# Edits to a minibinder against a polymerase beta nucleotidyltransferase domain-containing protein

The target is a bacterial polymerase beta nucleotidyltransferase domain-containing protein.

Target sequence: MTCKLSINEKNMIKKRIKDILSSEEEVQKIVVFGSFLESDMPNDIDIAVFQNSSNDYLPLSMKYRRLLRGLLPTIPYDIVPIHFYAKGSFLEHIKTGDIIFER

Starting binder sequence: PEGETEEERAARIFKTLNLLLRVLDEILVALEAKGSPEAAAVREFLIGVIERAMRRNPDNGPATLVFLERVLAEVLQ

Modelled complex:
Amino acid sequence: MTCKLSINEKNMIKKRIKDILSSEEEVQKIVVFGSFLESDMPNDIDIAVFQNSSNDYLPLSMKYRRLLRGLLPTIPYDIVPIHFYAKGSFLEHIKTGDIIFER
Amino acid sequence: PEGETEEERAARIFKTLNLLLRVLDEILVALEAKGSPEAAAVREFLIGVIERAMRRNPDNGPATLVFLERVLAEVLQ
């Protein structure tokens, strides 16, 4: 079974992520980053979800993971909820990513 | 680890947390499939285990993963 993804397949995946997660009221911006953007055969998809809720990090991670359940049967996804006003070196890692949604 | 940049450390922590959450989700799916009434309590307990282990030291990730995989194996029996 091949794991190679075409540009059209990647765009379809990004659109599905946007449609599903942007329906959540706290979600402000979604960034796809990491090897998914640069590789034909990415090992995973990295998704930063900027949000403004008062909920804790791990419960939010689980919520978004369950919303995306079944979307990516061929590759795993890594989700990191980020508080909208967050600062730190992690933001530099995401800075070169693809903004697929912004409110 | 010595020589790790802040960006490399953040990425390592991010990957570790996602591995732990993936196994936790499998545990919860298995419990829900059995109709187990304790699934919500197990969710809260295991989230707490992950949070405390990783807050204390991100290097606790591998041991925490082993623990979660054992829980999953027992739920699947």

All structures and binding effects described here come from computation rather than measurement.

## K15N+L24I

The mutant K15N+L24I ranks far worse than the starting design. On the binder's first helix, Lys15 originally forms salt bridges with target Asp44, Asp46 and Asp78, while Leu24 rests against target Met62. The mutant cannot be placed reliably; lost charge or altered side-chain branching could be responsible.

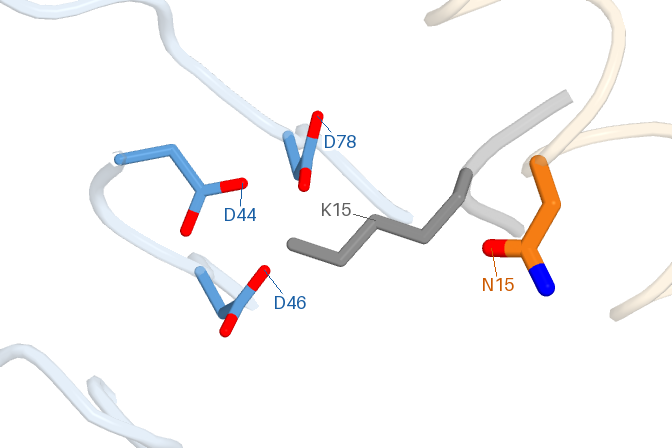
K15N beside target Asp44, Asp46 and Asp78, with the old side chain gray, the new one orange and target residues blue. Throughout, dashed lines are the polar contacts of just the one model drawn; some don't hold up in repeat predictions, and the text doesn't count them.

## F14Y

With F14Y, predicted binding is essentially unchanged. Binder Phe14, in helix 1, lies against target Val80 and Phe90. Tyrosine keeps both contacts, reaches target Phe33, and hydrogen-bonds to target Asp46 and the Asp78 backbone. These bonds may only repay the cost of removing water from the hydroxyl. The edit is not kept.

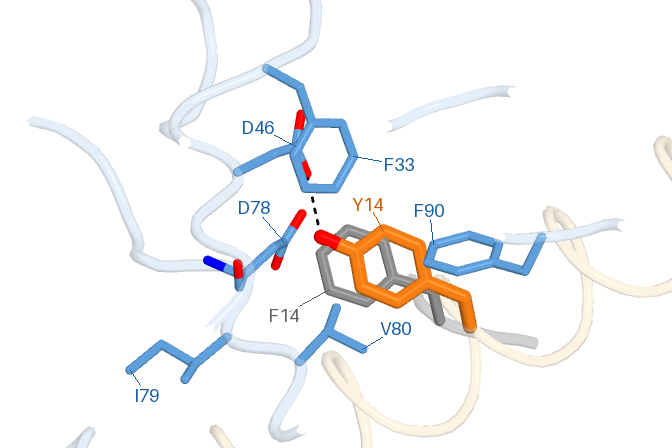
F14Y among target Phe33, Asp46, Asp78, Val80 and Phe90.

## N18T+D25E

The modelled interface deteriorates sharply with N18T+D25E. Binder Asn18 hydrogen-bonds to target Arg65 and the Ile79 backbone; two turns along, binder Asp25 pairs with target Arg66 and Arg69. Both edits preserve polarity, yet no dependable pose results, suggesting that shape or reach matters at one or both sites.

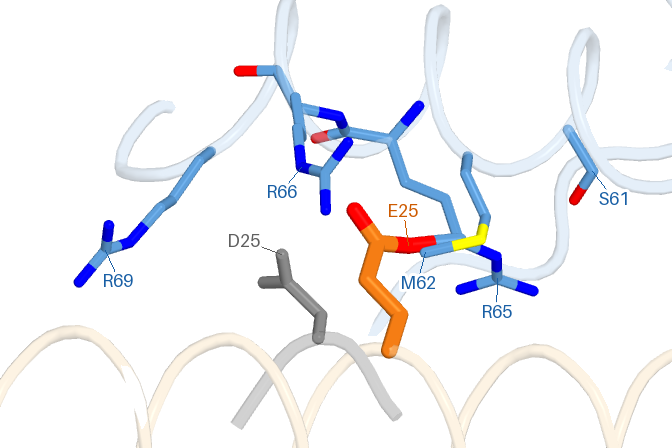
D25E near target Met62, Arg65, Arg66 and Arg69.

## L24V+E32D

L24V+E32D is inferior by the score. Both edits shorten helix 1 side chains: Leu24, which touches target Met62, and Glu32, which forms a salt bridge with target Arg66. Either replacement may fall short of its partner, although the mutant's placement is too uncertain to tell.

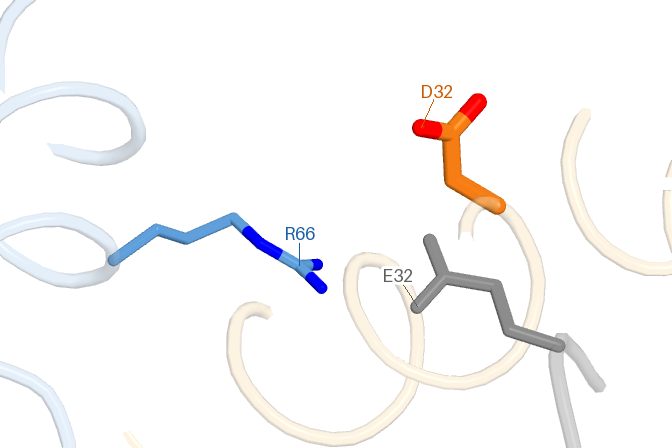
E32D superimposed on the earlier pose, beside target Arg66.

## N18D

N18D greatly reduces predicted binding and leaves the pose unresolved. Aspartate matches binder Asn18 in size, but its side chain cannot donate a hydrogen bond to the target's Ile79 backbone. It would also bring negative charge beside target Asp78, plausibly outweighing any attraction to target Arg65.

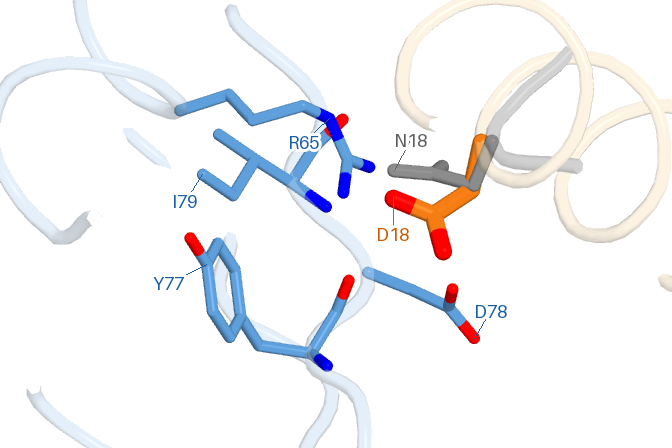
N18D overlaid on the earlier pose, with target Arg65, Asp78 and Ile79.

## K15H+D25Y

K15H+D25Y ranks far below the running best, with no reliable complex. Mostly neutral histidine replaces the binder lysine facing the target's aspartates, and bulky tyrosine replaces the binder aspartate facing its arginines. Losing either set of salt bridges could explain the result.

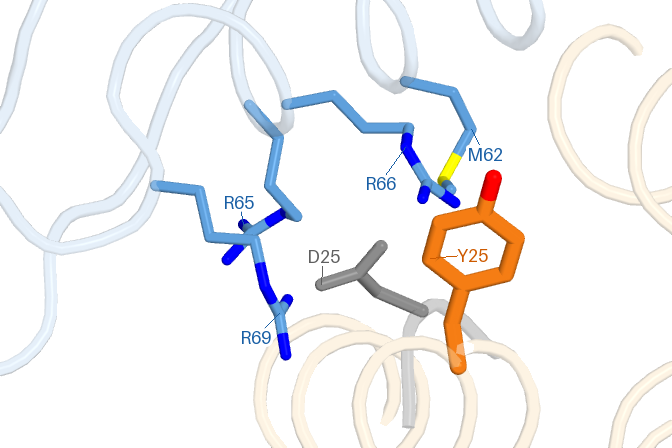
D25Y placed on the earlier pose, near target Met62, Arg65, Arg66 and Arg69.

## R22V+I50L

By the score, R22V+I50L is markedly inferior. Binder Arg22 touches target Pro76 but lies near the like-charged target Arg65, and Ile50, in binder helix 2, meets target Leu58. Any relief from repulsion is apparently outweighed, though without a trustworthy pose the cause remains open.

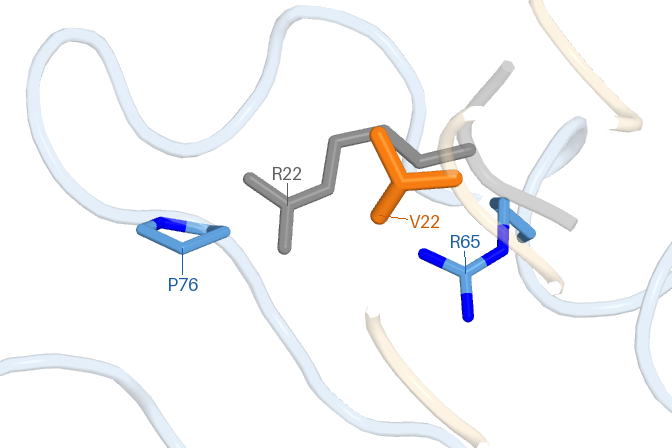
R22V with target Arg65 and Pro76.

## V29A

V29A greatly improves the modelled interface and becomes the running best. Both valine and alanine at this helix 1 position touch target Arg69, so the differences lie elsewhere. Binder Leu17 gains contact with target Leu58, binder Ile47 reaches target Met62, and binder Glu32 pairs with target Arg69. Meanwhile binder Ala10 leaves target Phe90, and binder Lys15 loses its bridges to target Asp44 and Asp46. The smaller side chain may let the binder settle more favorably against the target's helix.

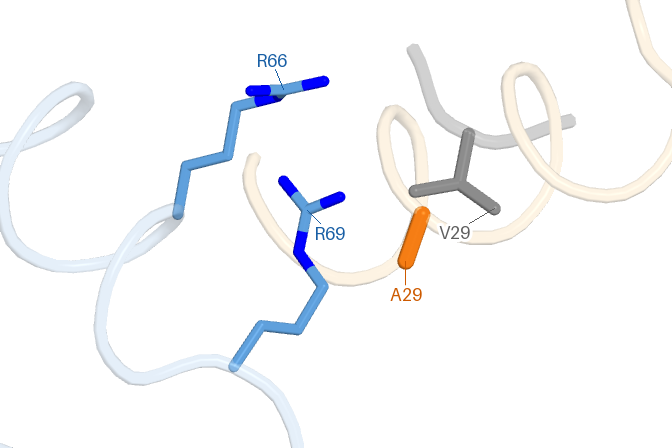
V29A beside target Arg66 and Arg69.

## N18K

Added to V29A, N18K ranks far worse. Binder Asn18 hydrogen-bonds to target Arg65 and touches target Asp78, whereas lysine yields no settled pose. In this background, repulsion from that arginine may exceed attraction to the aspartate.

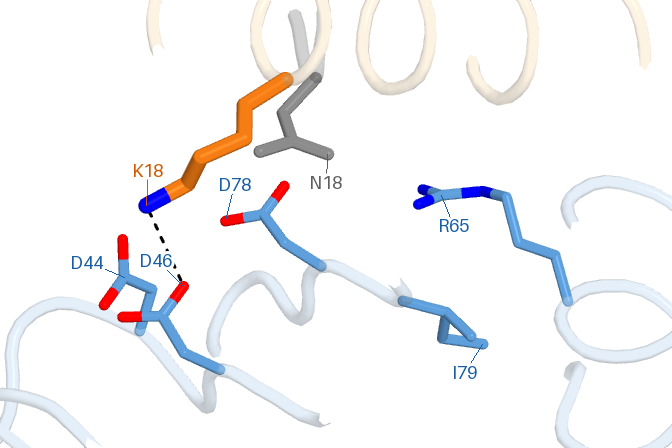
N18K among target Asp44, Asp46, Arg65 and Asp78.

## N18Q+R55A

Predicted binding is improved by N18Q+R55A, and both edits are carried forward. Binder Gln18 retains the contacts with target Arg65 and Asp78 and adds a hydrogen bond to target Tyr57. Binder Lys15 gains bridges to target Asp44 and Asp78, although binder Glu51 approaches the like-charged target Asp56. Position 55, in binder helix 2, has no persistent target contact before or after. The longer amide is a plausible cause, but the two edits are not tested separately.

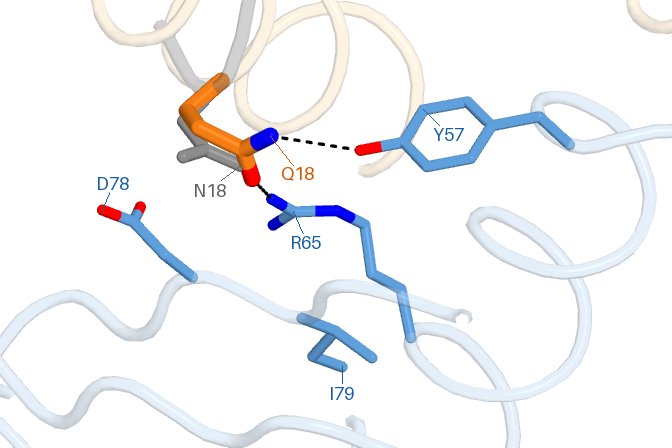
N18Q with target Tyr57, Arg65, Asp78 and Ile79.

## Q18L+V66E

Q18L+V66E is far inferior by the score, and its placement is uncertain. Leucine cannot reproduce binder Gln18's hydrogen bonds to target Tyr57 and Arg65. Val66, in binder helix 3, makes no lasting target contact, so glutamate there might act through the fold or overall charge.

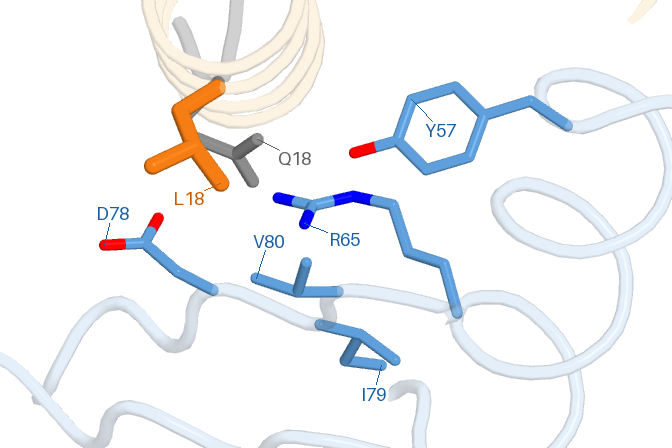
Q18L near target Tyr57, Arg65, Asp78 and Val80.

## L17R+L24R

With L17R+L24R, the modelled interface deteriorates severely. Binder Leu17 and Leu24 lie against target Tyr57 and Met62, respectively. Long, charged side chains probably suit this largely nonpolar surface poorly, and no convincing pose emerges.

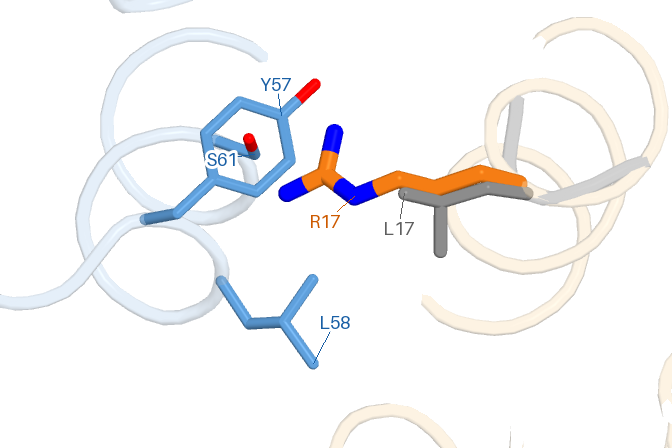
L17R overlaid on the earlier pose, with target Tyr57, Leu58 and Ser61.

## K15R+Q18E

K15R+Q18E ranks much worse and has no dependable pose. Arginine keeps the charge that pairs binder Lys15 with target Asp44 and Asp78, but changes its geometry. Glutamate at binder position 18 would put an acid beside target Asp78, possibly repeating the difficulty with N18D.

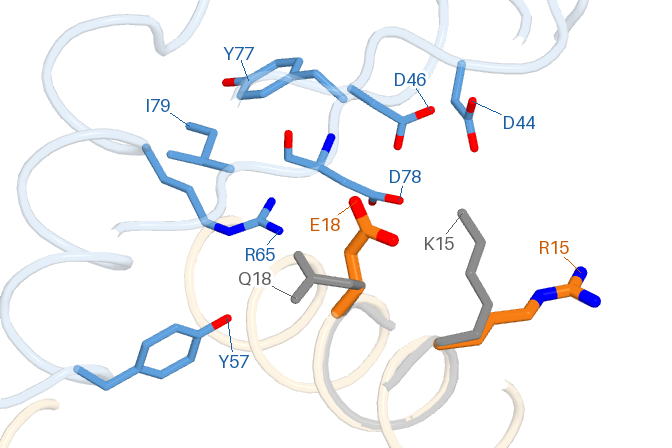
K15R+Q18E superimposed on the earlier pose, among target Asp44, Asp46, Tyr57, Arg65 and Asp78.

## Q18P+R43V

Predicted binding is strongly reduced for Q18P+R43V. Proline removes binder Gln18's hydrogen-bonding amide and may distort helix 1. In helix 2, valine cannot replace binder Arg43's hydrogen bond to the target's Pro59 backbone. The complex is too poorly defined to show either effect.

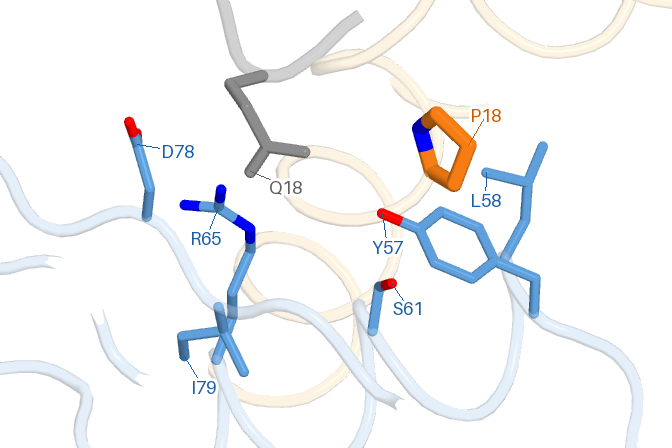
Q18P placed on the earlier pose, near target Tyr57, Ser61, Arg65 and Asp78.

## R43Q+I47E

R43Q+I47E ranks about level with the running best and is not retained. Binder Gln43 loses the bond to target Pro59 and only grazes target Met62. Binder Glu47 keeps isoleucine's contacts with target Leu58 and Met62 and adds Pro59. Binder Glu51 leaves both target Leu58 and the like-charged Asp56, so gains and losses may cancel.

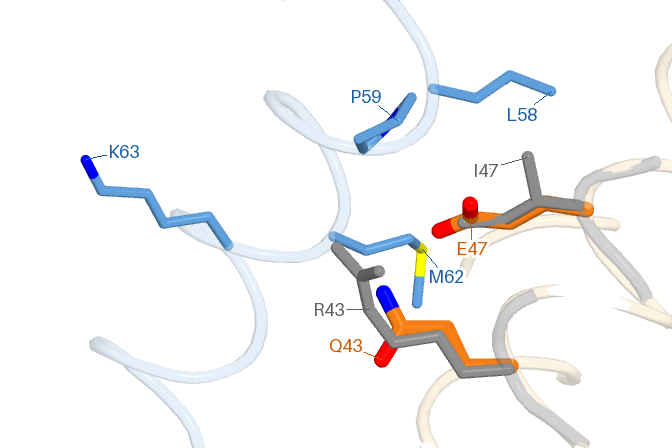
R43Q+I47E beside target Leu58, Pro59, Met62 and Lys63.

## L24M+A53G

The modelled interface deteriorates with L24M+A53G. Binder Met24 touches target Met62 as leucine does, but binder Ile47 loses its contact with that residue. Neither alanine nor glycine at binder position 53 steadily touches the target, though glycine could loosen helix 2. Either edit may be responsible.

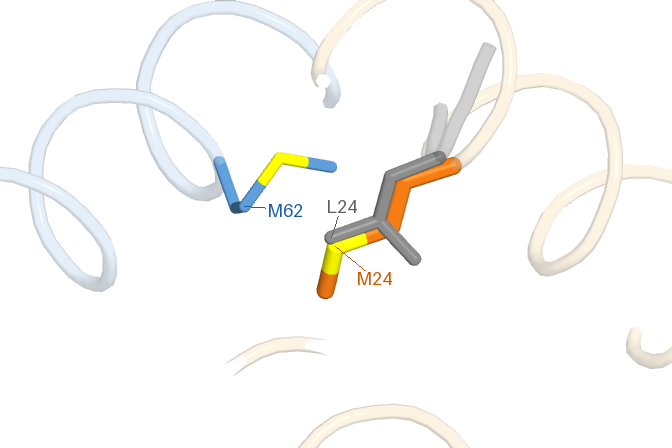
L24M against target Met62.

## Q18K

Q18K alone is far inferior by the score. It removes the binder amide that hydrogen-bonds to target Tyr57 and Arg65, and no reliable pose remains. As with N18K, positive charge near that arginine may be a cost this background cannot absorb.

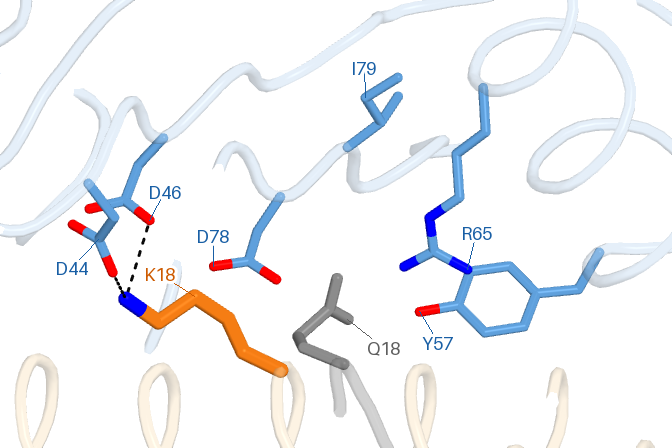
Q18K among target Asp44, Asp46, Tyr57, Arg65 and Asp78.

## L21T+R22H

L21T+R22H sharply reduces predicted binding. In the running best, binder Leu21 nestles among target Leu58, Met62 and Arg65, while binder Arg22 forms salt bridges with target Asp44 and Asp78. Threonine offers less nonpolar surface and histidine little charge; either could explain the unresolved pose.

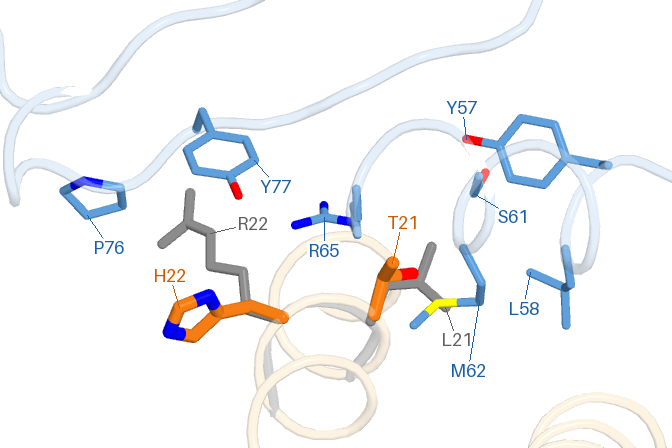
L21T+R22H overlaid on the earlier pose, with target Leu58, Met62, Arg65 and Pro76.

## Q18K+L28E

Q18K+L28E ranks better and becomes the running best. Binder Lys18 touches target Asp78 but lacks glutamine's hydrogen bonds. Further along helix 1, Leu28 only brushes target Met62 and Arg69, whereas Glu28 lies against target Arg66 and Arg69 and forms a salt bridge with the latter.

Binder Asp25 gains a bridge to target Arg65, binder Leu21 trades that arginine for target Ser61, and binder Arg43 meets target Met62. Binder Lys15 loses its bridges to target Asp44 and Asp78. Because Q18K alone ranks far worse, L28E accounts for the reversal, perhaps by anchoring the helix at the target's arginines. Its effect without Lys18 is untested.

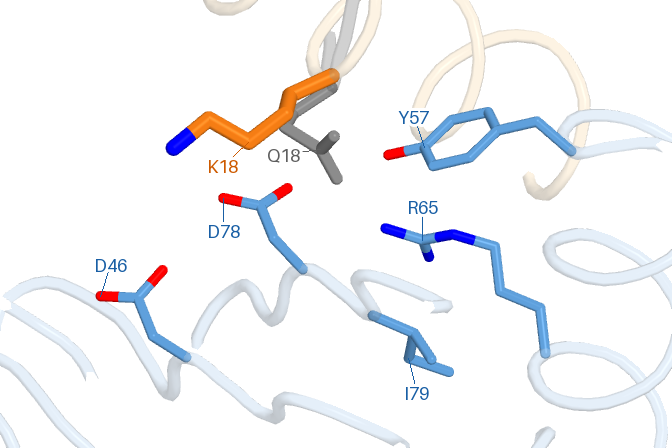
Q18K with target Asp46, Tyr57, Arg65, Asp78 and Ile79.

## N18K+L28E+V29A+R55A

The best design overall differs from the start by N18K+L28E+V29A+R55A. It ranks far better than the start, and its interface is predicted with confidence.

Final binder sequence: PEGETEEERAARIFKTLKLLLRVLDEIEAALEAKGSPEAAAVREFLIGVIERAMARNPDNGPATLVFLERVLAEVLQ

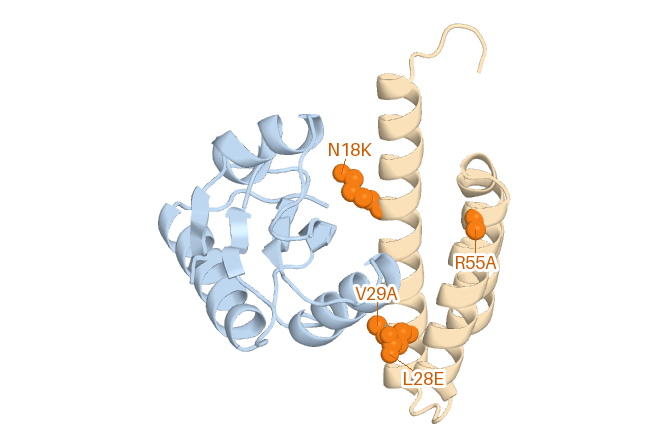
The final complex, with the target pale blue, the binder pale orange and side chains that differ from the start as orange spheres.

The predictions favor an interface carried mainly by binder helix 1. Its nonpolar center comprises Leu17, Leu21 and Leu24, supported by Ile47 and Ile50 from helix 2, and covers target Tyr57, Leu58 and Met62. Binder position 14 accepts phenylalanine or tyrosine against target Val80, and helix 2 tolerates R43Q+I47E.

Around that center, the models favor complementary charge: binder Asp25, Glu28 and Glu32 face target Arg65, Arg66 and Arg69, while binder Arg22 faces target Asp44 and Asp78. Binder position 29 does better with small alanine than with valine. Position 18 suits a neutral amide, with lysine ranking well only alongside Glu28.

The predictions disfavor an acid at binder position 18. On the weaker evidence of paired edits, they also argue against replacing the central leucines, altering Arg22 or Asp25, or putting proline or glycine into the binder's contacting helices.